The starting design is a 94-residue minibinder against the arsenical resistance operon trans-acting repressor ArsD from an unclassified Sarcina.

Target sequence: MKTIRVYDINLSPEMQPMDSEIGSEYRRVTTMLYTLGARGADTKYLNLHKDALTFMDSPAVQQIMRGDGMEGFPCMTADEEIIVTGRYPTNEEILEQLGADLSQLLAHPAAAFGASGCGGSCASCHVPGCGPSAGAN

Starting binder: GLSGKELAKKDFEQFRRMVEALKKEKGEEVTKEVVKFIQRVYEKAAKKALKENGIEETPEMKKAINLGWVRRGDVMEFYDSEGNLLKTVKLKSQ

Folding the sequences together gives this model.
Amino acid sequence: MKTIRVYDINLSPEMQPMDSEIGSEYRRVTTMLYTLGARGADTKYLNLHKDALTFMDSPAVQQIMRGDGMEGFPCMTADEEIIVTGRYPTNEEILEQLGADLSQLLAHPAAAFGASGCGGSCASCHVPGCGPSAGAN
Amino acid sequence: GLSGKELAKKDFEQFRRMVEALKKEKGEEVTKEVVKFIQRVYEKAAKKALKENGIEETPEMKKAINLGWVRRGDVMEFYDSEGNLLKTVKLKSQ
Repeated sequence: MKTIRVYDINLSPEMQPMDSEIGSEYRRVTTMLYTLGARGADTKYLNLHKDALTFMDSPAVQQIMRGDGMEGFPCMTADEEIIVTGRYPTNEEILEQLGADLSQLLAHPAAAFGASGCGGSCASCHVPGCGPSAGAN
Repeated sequence: GLSGKELAKKDFEQFRRMVEALKKEKGEEVTKEVVKFIQRVYEKAAKKALKENGIEETPEMKKAINLGWVRRGDVMEFYDSEGNLLKTVKLKSQ
């Protein structure tokens, strides 16, 4: 199964106003990645200000940093192949990277307990994106 | 909760720990590259927010613009290296 990574450099996107484009895109993307991850996909959201070591473990990300610089972010890679640069990926773009594996993920509902973004113990959180986001936790 | 000063100190401490981890795992040259990139991201984000809100950059802001500020909702707070508040700016149209 492909490793799907979204690398973001926006400062504290989880703290952005609810009506901001960055805040809404961040919440959409992280919800999708978390939901797929809970079903067994290898997805991660990474932010430079927390995950700089992981950025520097990726030759693709280093290429973007040294080439386009800040304009190349956010970006998405799939198995270290650059798929999207300079914007958040759409949900369709994320799902396309899963290909045939998507059918298997959708057949397994067991980990889809609905409180995405609340961390591992979401029984006490009843709303999608509870709290300001997974990043705040 | 935490005060703005306490949040700023916590952010600086987290940044320092990340820099130390980068030095250990990736060496001094990579660490300098990453720190400069992060500083440019901070500076660009602050300047964009100020410009979008019609706020002129002051000398106090310039001292802190590349790493010494935090954004808390519609407020930006600029701190010196000792964690003292230099300037508070309200961002939303007014």

Two binder helices make most of the interface. Helix 1 lies against the target's Ala52, Leu53 and Met56, with a salt bridge to Asp57. Helix 2 runs past the target's Met56, Leu48, His49 and Met70 and forms salt bridges with Arg66 and Glu71. From a strand, binder Trp69 reaches target Leu11. All structures and binding effects here, however plausible, are computed rather than measured.

## Design 1: Val34→Asp

Binder Val34, in helix 2, rests against target Met56. Val34→Asp, compared with the starting design, produces much looser predicted binding. The variant has no reliable placement on the target. Burying a carboxylate against methionine probably costs it its water without supplying a polar partner.

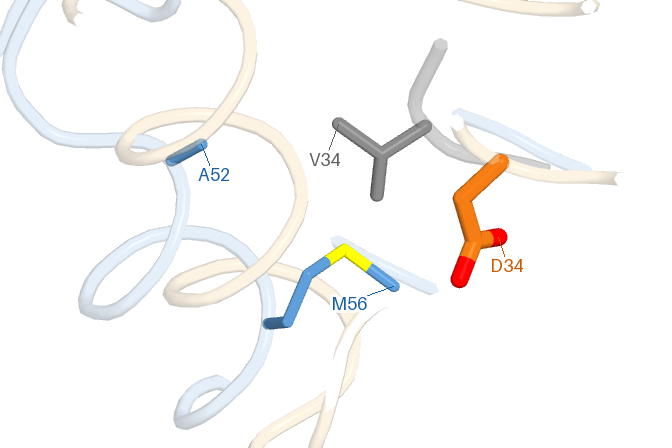
Val34→Asp laid onto the earlier pose near target Ala52 and Met56, with the old side chain gray, the new one orange and target residues blue. Each close-up shows one of several predicted models, with close polar atoms joined by dashes; the text counts only contacts that most of the models share.

## Design 2: Ile38→Phe

One turn along helix 2, Ile38 touches target Leu48. With Ile38→Phe, the binder is predicted to bind more loosely. The ring keeps Leu48 and also reaches target His49, so added contact is not enough. It may fit this space less comfortably than isoleucine.

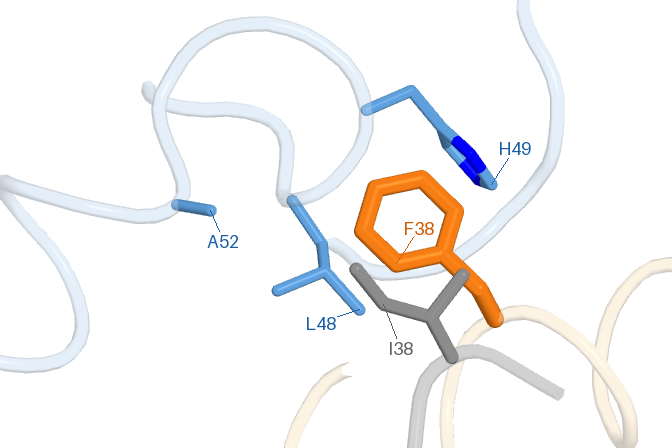
Ile38→Phe beside target Leu48, His49 and Ala52.

## Design 3: Lys26→Phe/Ile38→Leu

Lys26, in helix 1, lies along target Leu53 and Met56 and pairs with Asp57, while Ile38 meets target Leu48. For Lys26→Phe/Ile38→Leu, predicted binding deteriorates sharply. No dependable pose emerges. Phenylalanine cannot form the salt bridge and leucine branches differently from isoleucine, so either swap could be responsible.

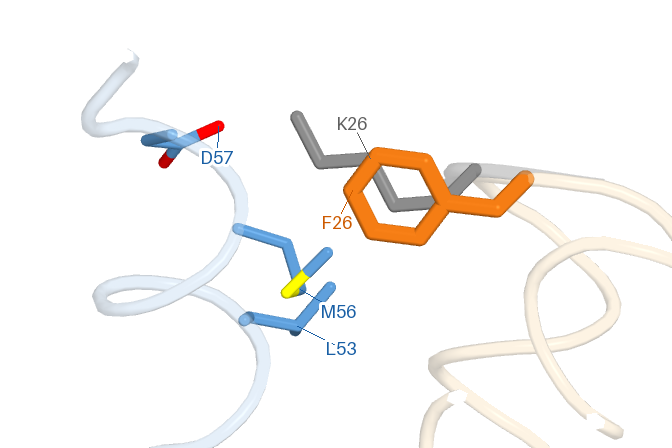
Lys26→Phe laid onto the earlier pose near target Leu53, Met56 and Asp57.

## Design 4: Glu25→Asp/Glu33→Pro

Glu25 in helix 1 touches target Leu53, and Glu33 in helix 2 forms the salt bridge with target Arg66. Glu25→Asp/Glu33→Pro produces far looser predicted binding than the starting design. Asp25 still meets Leu53 but sits near the like charge of target Asp57, and Pro33 makes no lasting contact. Repulsion, the lost bridge and a proline within a helix could all contribute.

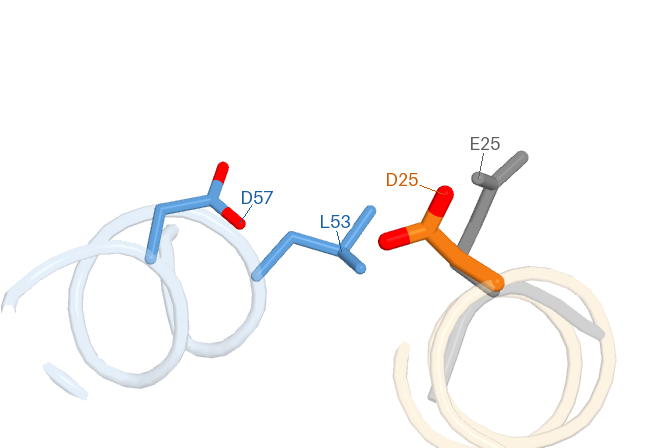
Glu25→Asp beside target Leu53 and Asp57.

## Design 5: Leu22→Glu/Lys44→His

Leu22 in helix 1 covers target Ala52 and Leu53. Lys44 in helix 2 touches target Met70 and pairs with Glu71. With Leu22→Glu/Lys44→His, the binder is expected to bind much more loosely. Its position on the target becomes uncertain. A charge on the nonpolar Ala52 and Leu53 patch is a plausible cause, though the swaps are not separated.

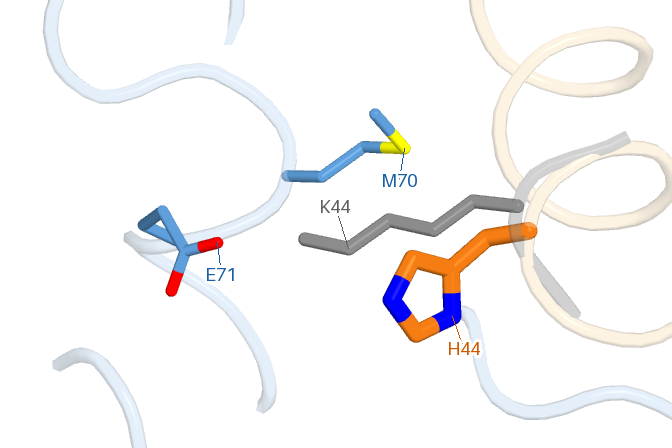
Lys44→His laid onto the earlier pose near target Met70 and Glu71.

## Design 6: Glu20→Lys

Glu20 sits in helix 1 and has no consistent contact with the target. For Glu20→Lys, predicted binding improves, making this the best design so far and the base for further swaps. Lys20 also stays clear of the target, so contacts do not explain the gain. The reversed charge may act at a distance or within the binder.

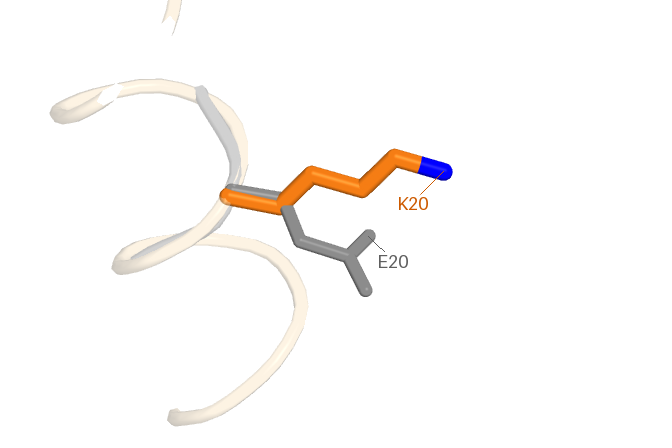
Glu20→Lys, with no target residue close enough to draw.

## Design 7: Phe37→Ile

Phe37, in helix 2, nestles among target Ile9, Leu48, Met65, Gly69, Met70 and Phe73. Phe37→Ile, compared with the best design so far, produces much looser predicted binding. Ile37 retains only Met65, and a new contact between binder Val41 and target Ile9 does not compensate. The shorter, branched side chain apparently cannot fill this hydrophobic pocket as the flat ring does.

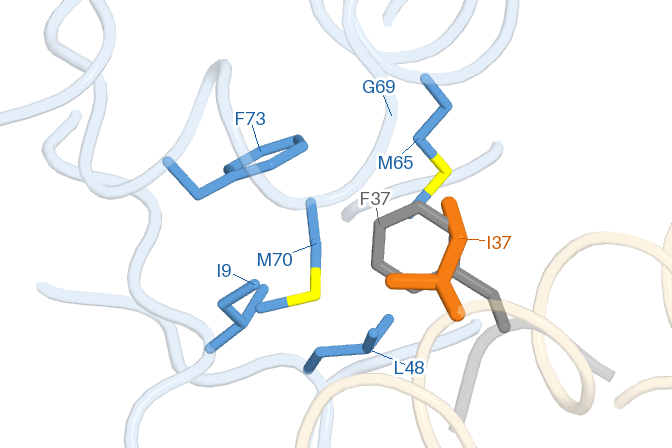
Phe37→Ile among target Ile9, Leu48, Met65, Gly69, Met70 and Phe73.

## Design 8: Asp11→Asn/Glu28→Pro

Neither Asp11 in helix 1 nor Glu28 in helix 2 holds a regular target contact. Once Asp11→Asn/Glu28→Pro is adopted, the binder is predicted to bind more tightly, and both swaps are carried forward. Neither new residue engages the target steadily, but binder Val41 gains target Ile9 and binder Tyr42 gains target Met15. The effect looks indirect. Both swaps remove negative charge, and proline often suits the start of a helix, but neither can be credited alone.

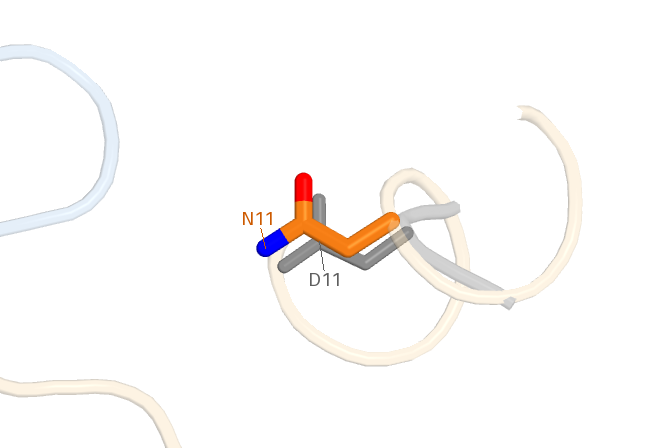
Asp11→Asn, with no target residue near enough to show.

## Design 9: Ile38→Phe/Lys44→Arg

Ile38 now touches target Leu48 and His49, and Lys44 still meets target Met70 and Glu71. For Ile38→Phe/Lys44→Arg, predicted binding deteriorates. Both new residues keep those partners, while binder Tyr42 loses target His49 and forms a hydrogen bond to target Gln16. Phe38 was also unfavorable alone, so it is the likelier cause, and arginine's own effect is unknown.

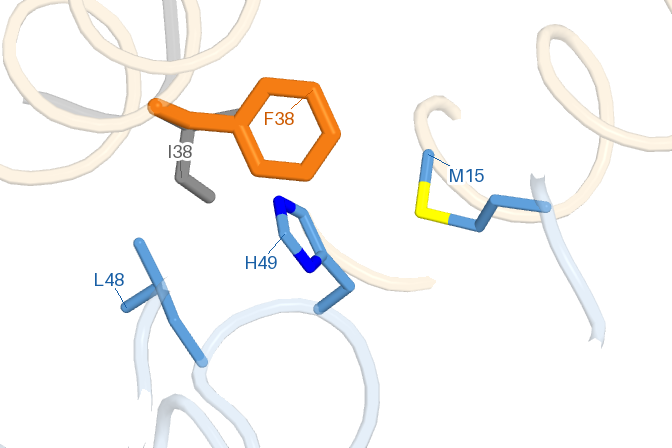
Ile38→Phe beside target Met15, Leu48 and His49.

## Design 10: Arg40→Val/Trp69→Ile

Arg40 in helix 2 leans on target Met70, and Trp69 in the strand meets target Leu11. Arg40→Val/Trp69→Ile produces far looser predicted binding than the best design so far. Val40 only grazes Met70, and Ile69 has no lasting hold on the target. Both replacements probably lack the reach of the originals, although their shares of the loss are unclear.

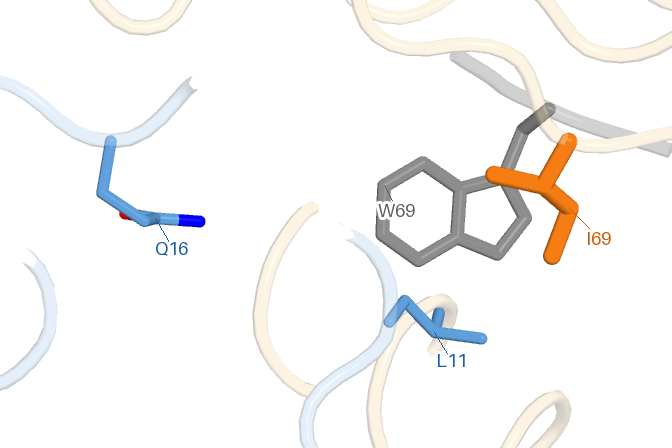
Trp69→Ile near target Leu11 and Gln16.

## Design 11: Glu33→Ile/Gly73→Ile

Glu33 lies against target Arg66 and pairs with its charge. Gly73, in a binder loop, just brushes target Pro17. With Glu33→Ile/Gly73→Ile, the binder is expected to bind much more loosely. The complex has no trustworthy pose. Isoleucine cannot keep the salt bridge, and it may also strain or crowd a loop that suits glycine.

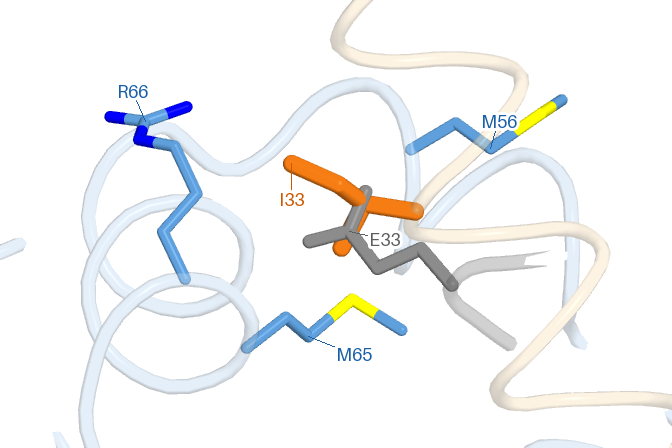
Glu33→Ile near target Met56, Met65 and Arg66.

## Design 12: Lys44→Asn/Leu67→Phe

Lys44 touches target Met70 and bridges to Glu71, while Leu67, in a binder loop, has no regular target partner. For Lys44→Asn/Leu67→Phe, predicted binding improves, and this becomes the best design so far.

Asn44 keeps Met70 but gives up the salt bridge, and Phe67 stays off the target. Elsewhere, binder Leu7 gains target Glu14, and binder Trp69 and Val70 gain target Met15, which binder Tyr42 releases. The strand may settle better against that target loop. Which swap drives this is unresolved, but the Glu71 bridge appears dispensable here.

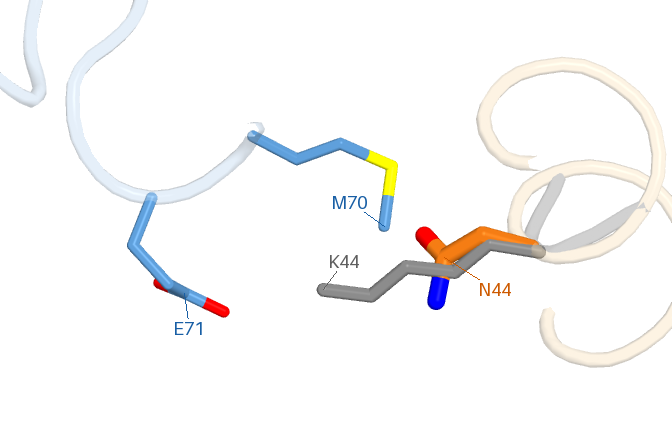
Lys44→Asn beside target Met70 and Glu71.

## Design 13: Phe37→Leu/Arg71→His

Phe37 occupies the hydrophobic pocket, and Arg71 in the strand lies against target Met15 and Pro17. Phe37→Leu/Arg71→His, compared with the best design so far, produces much looser predicted binding. Leu37 reaches only target Leu48, Met65 and Met70, and His71 loses steady contact. Binder Leu7, Ala21 and Arg40 also let go of target Glu14, Leu53 and Met70, respectively. An underfilled pocket would agree with the Ile37 result, though the shorter histidine may contribute.

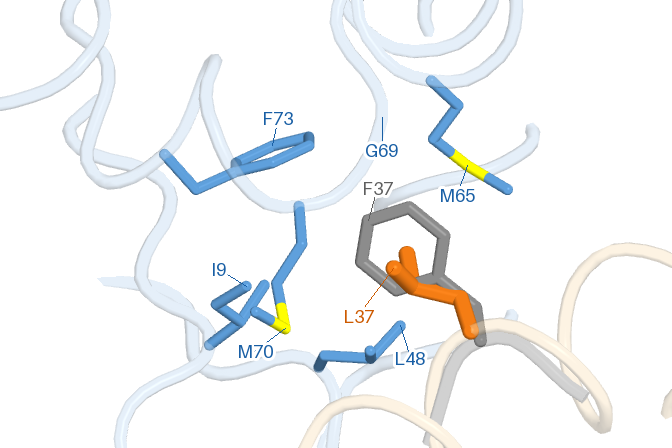
Phe37→Leu among target Ile9, Leu48, Met65, Gly69, Met70 and Phe73.

## Design 14: Asn11→Arg/Phe37→Ile

Asn11 in helix 1 skims target Met15, and Phe37 sits in its pocket. With Asn11→Arg/Phe37→Ile, the binder is predicted to bind far more loosely. Arg11 finds no stable partner, and Ile37 holds only target Leu48 and Met65. The binder shifts, shedding contacts with target Glu14, Leu53 and Arg66. Ile37 was very costly alone and could account for this result.

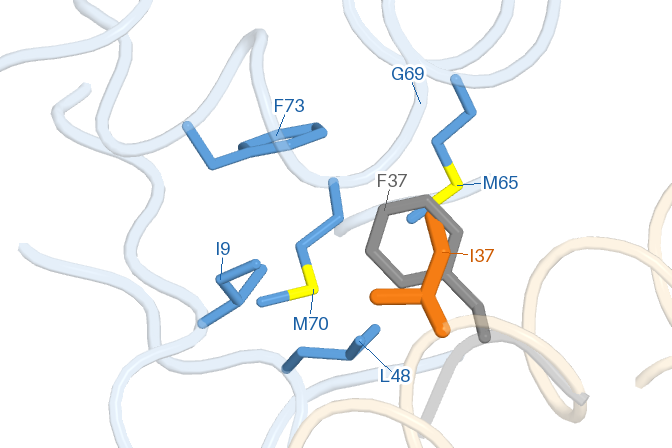
Phe37→Ile in the pocket of target Ile9, Leu48, Met65, Gly69, Met70 and Phe73.

## Design 15: Asn11→Phe/Val30→Ile

Asn11 lightly touches target Met15, and Val30 in helix 2 rests on target Met56. For Asn11→Phe/Val30→Ile, predicted binding deteriorates greatly. Phe11 makes fuller contact with Met15 and Ile30 keeps Met56, while binder Leu7 loses target Glu14. Extra bulk at either site may disturb the fit, but these modest changes do not explain so large a drop.

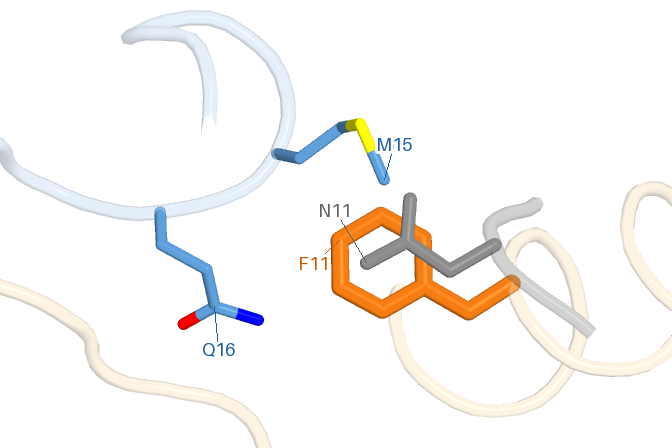
Asn11→Phe near target Met15 and Gln16.

## Design 16: Gln14→Tyr/Phe37→Met

Gln14 in helix 1 makes a hydrogen bond to the backbone of target His49, and Phe37 fills the pocket. Gln14→Tyr/Phe37→Met produces much looser predicted binding than the best design so far. Tyr14 loses the bond. Met37 reaches target Leu48, Met65, Met70 and Phe73 but misses Ile9 and Gly69. Binder Leu7, Glu33 and Val41 lose contacts too. Flexible methionine seems an incomplete substitute for the ring, though the lost bond may share the blame.

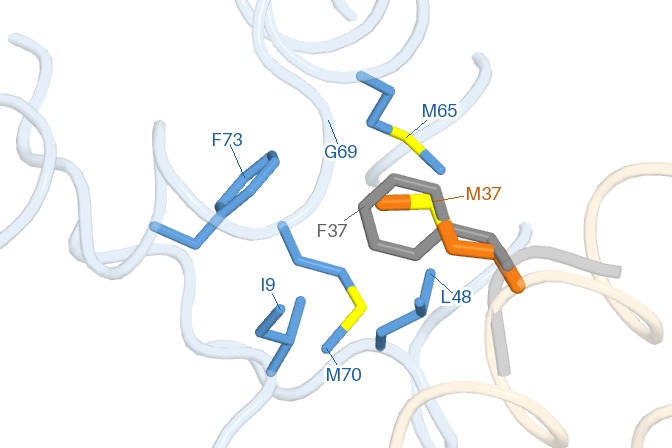
Phe37→Met among target Ile9, Leu48, Met65, Gly69, Met70 and Phe73.

## Design 17: Met18→Arg/Ile38→Leu

Met18 in helix 1 covers target Ala52, and Ile38 touches target Leu48 and His49. With Met18→Arg/Ile38→Leu, the binder is expected to bind far more loosely. Arg18 lies against target His49 and Lys50, close to the lysine's positive charge, and Leu38 keeps only Leu48. The pose moves, losing contacts with target Glu14, Leu53 and Arg66. Charge repulsion and altered packing are both plausible causes.

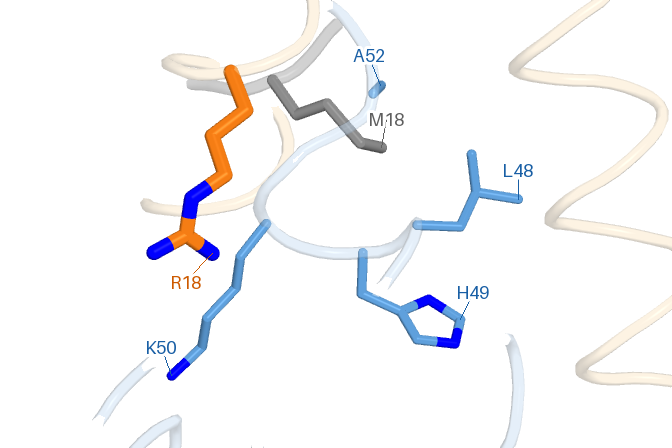
Met18→Arg near target Leu48, His49, Lys50 and Ala52.

## The final design

Design 12 is the best overall, carrying Asp11→Asn/Glu20→Lys/Glu28→Pro/Lys44→Asn/Leu67→Phe. Its interface is modelled with confidence, and its predicted binding is far better than that of the starting design.

Final binder: GLSGKELAKKNFEQFRRMVKALKKEKGPEVTKEVVKFIQRVYENAAKKALKENGIEETPEMKKAINFGWVRRGDVMEFYDSEGNLLKTVKLKSQ

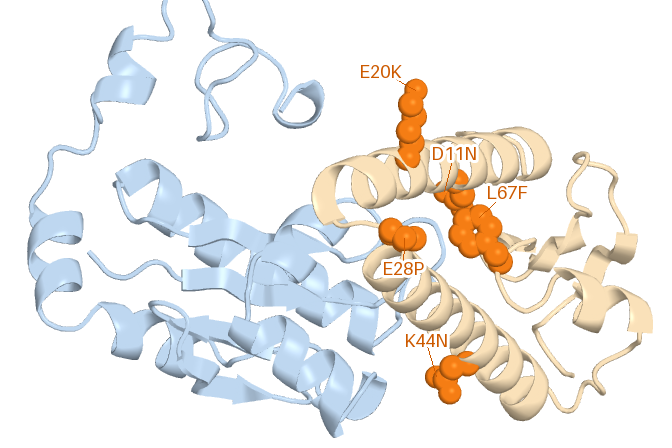
The whole final complex, with the target pale blue, the binder pale orange and side chains that differ from the start as orange spheres.

## What this target wants

The predictions favor an aromatic anchor at binder position 37, in the pocket of target Ile9, Leu48, Met65, Gly69, Met70 and Phe73. Every replacement of this phenylalanine fares much worse, though only isoleucine is tried alone. Nearby, they favor a small nonpolar binder Val34 against target Met56, and binder Ile38 rather than a ring against target Leu48 and His49.

Evidence for the remaining contacts comes from paired swaps and is less certain. It favors nonpolar Met18, Leu22 and Val30 on the binder, over target Ala52, Leu53 and Met56. It also supports binder Lys26 and Glu33 opposite target Asp57 and Arg66, and binder Gln14 bonding to the target's His49 backbone. Long or large side chains at binder positions 40, 69 and 71 reach target Met70 and the loop bearing Leu11, Met15 and Pro17.

The predicted gains come from leaving that core intact and changing the periphery, including the removal of acidic residues at binder positions 11, 20 and 28. The predictions argue against charges on the nonpolar patches, like charges near target Asp57 or Lys50, proline within a contact helix, and smaller side chains in the phenylalanine pocket.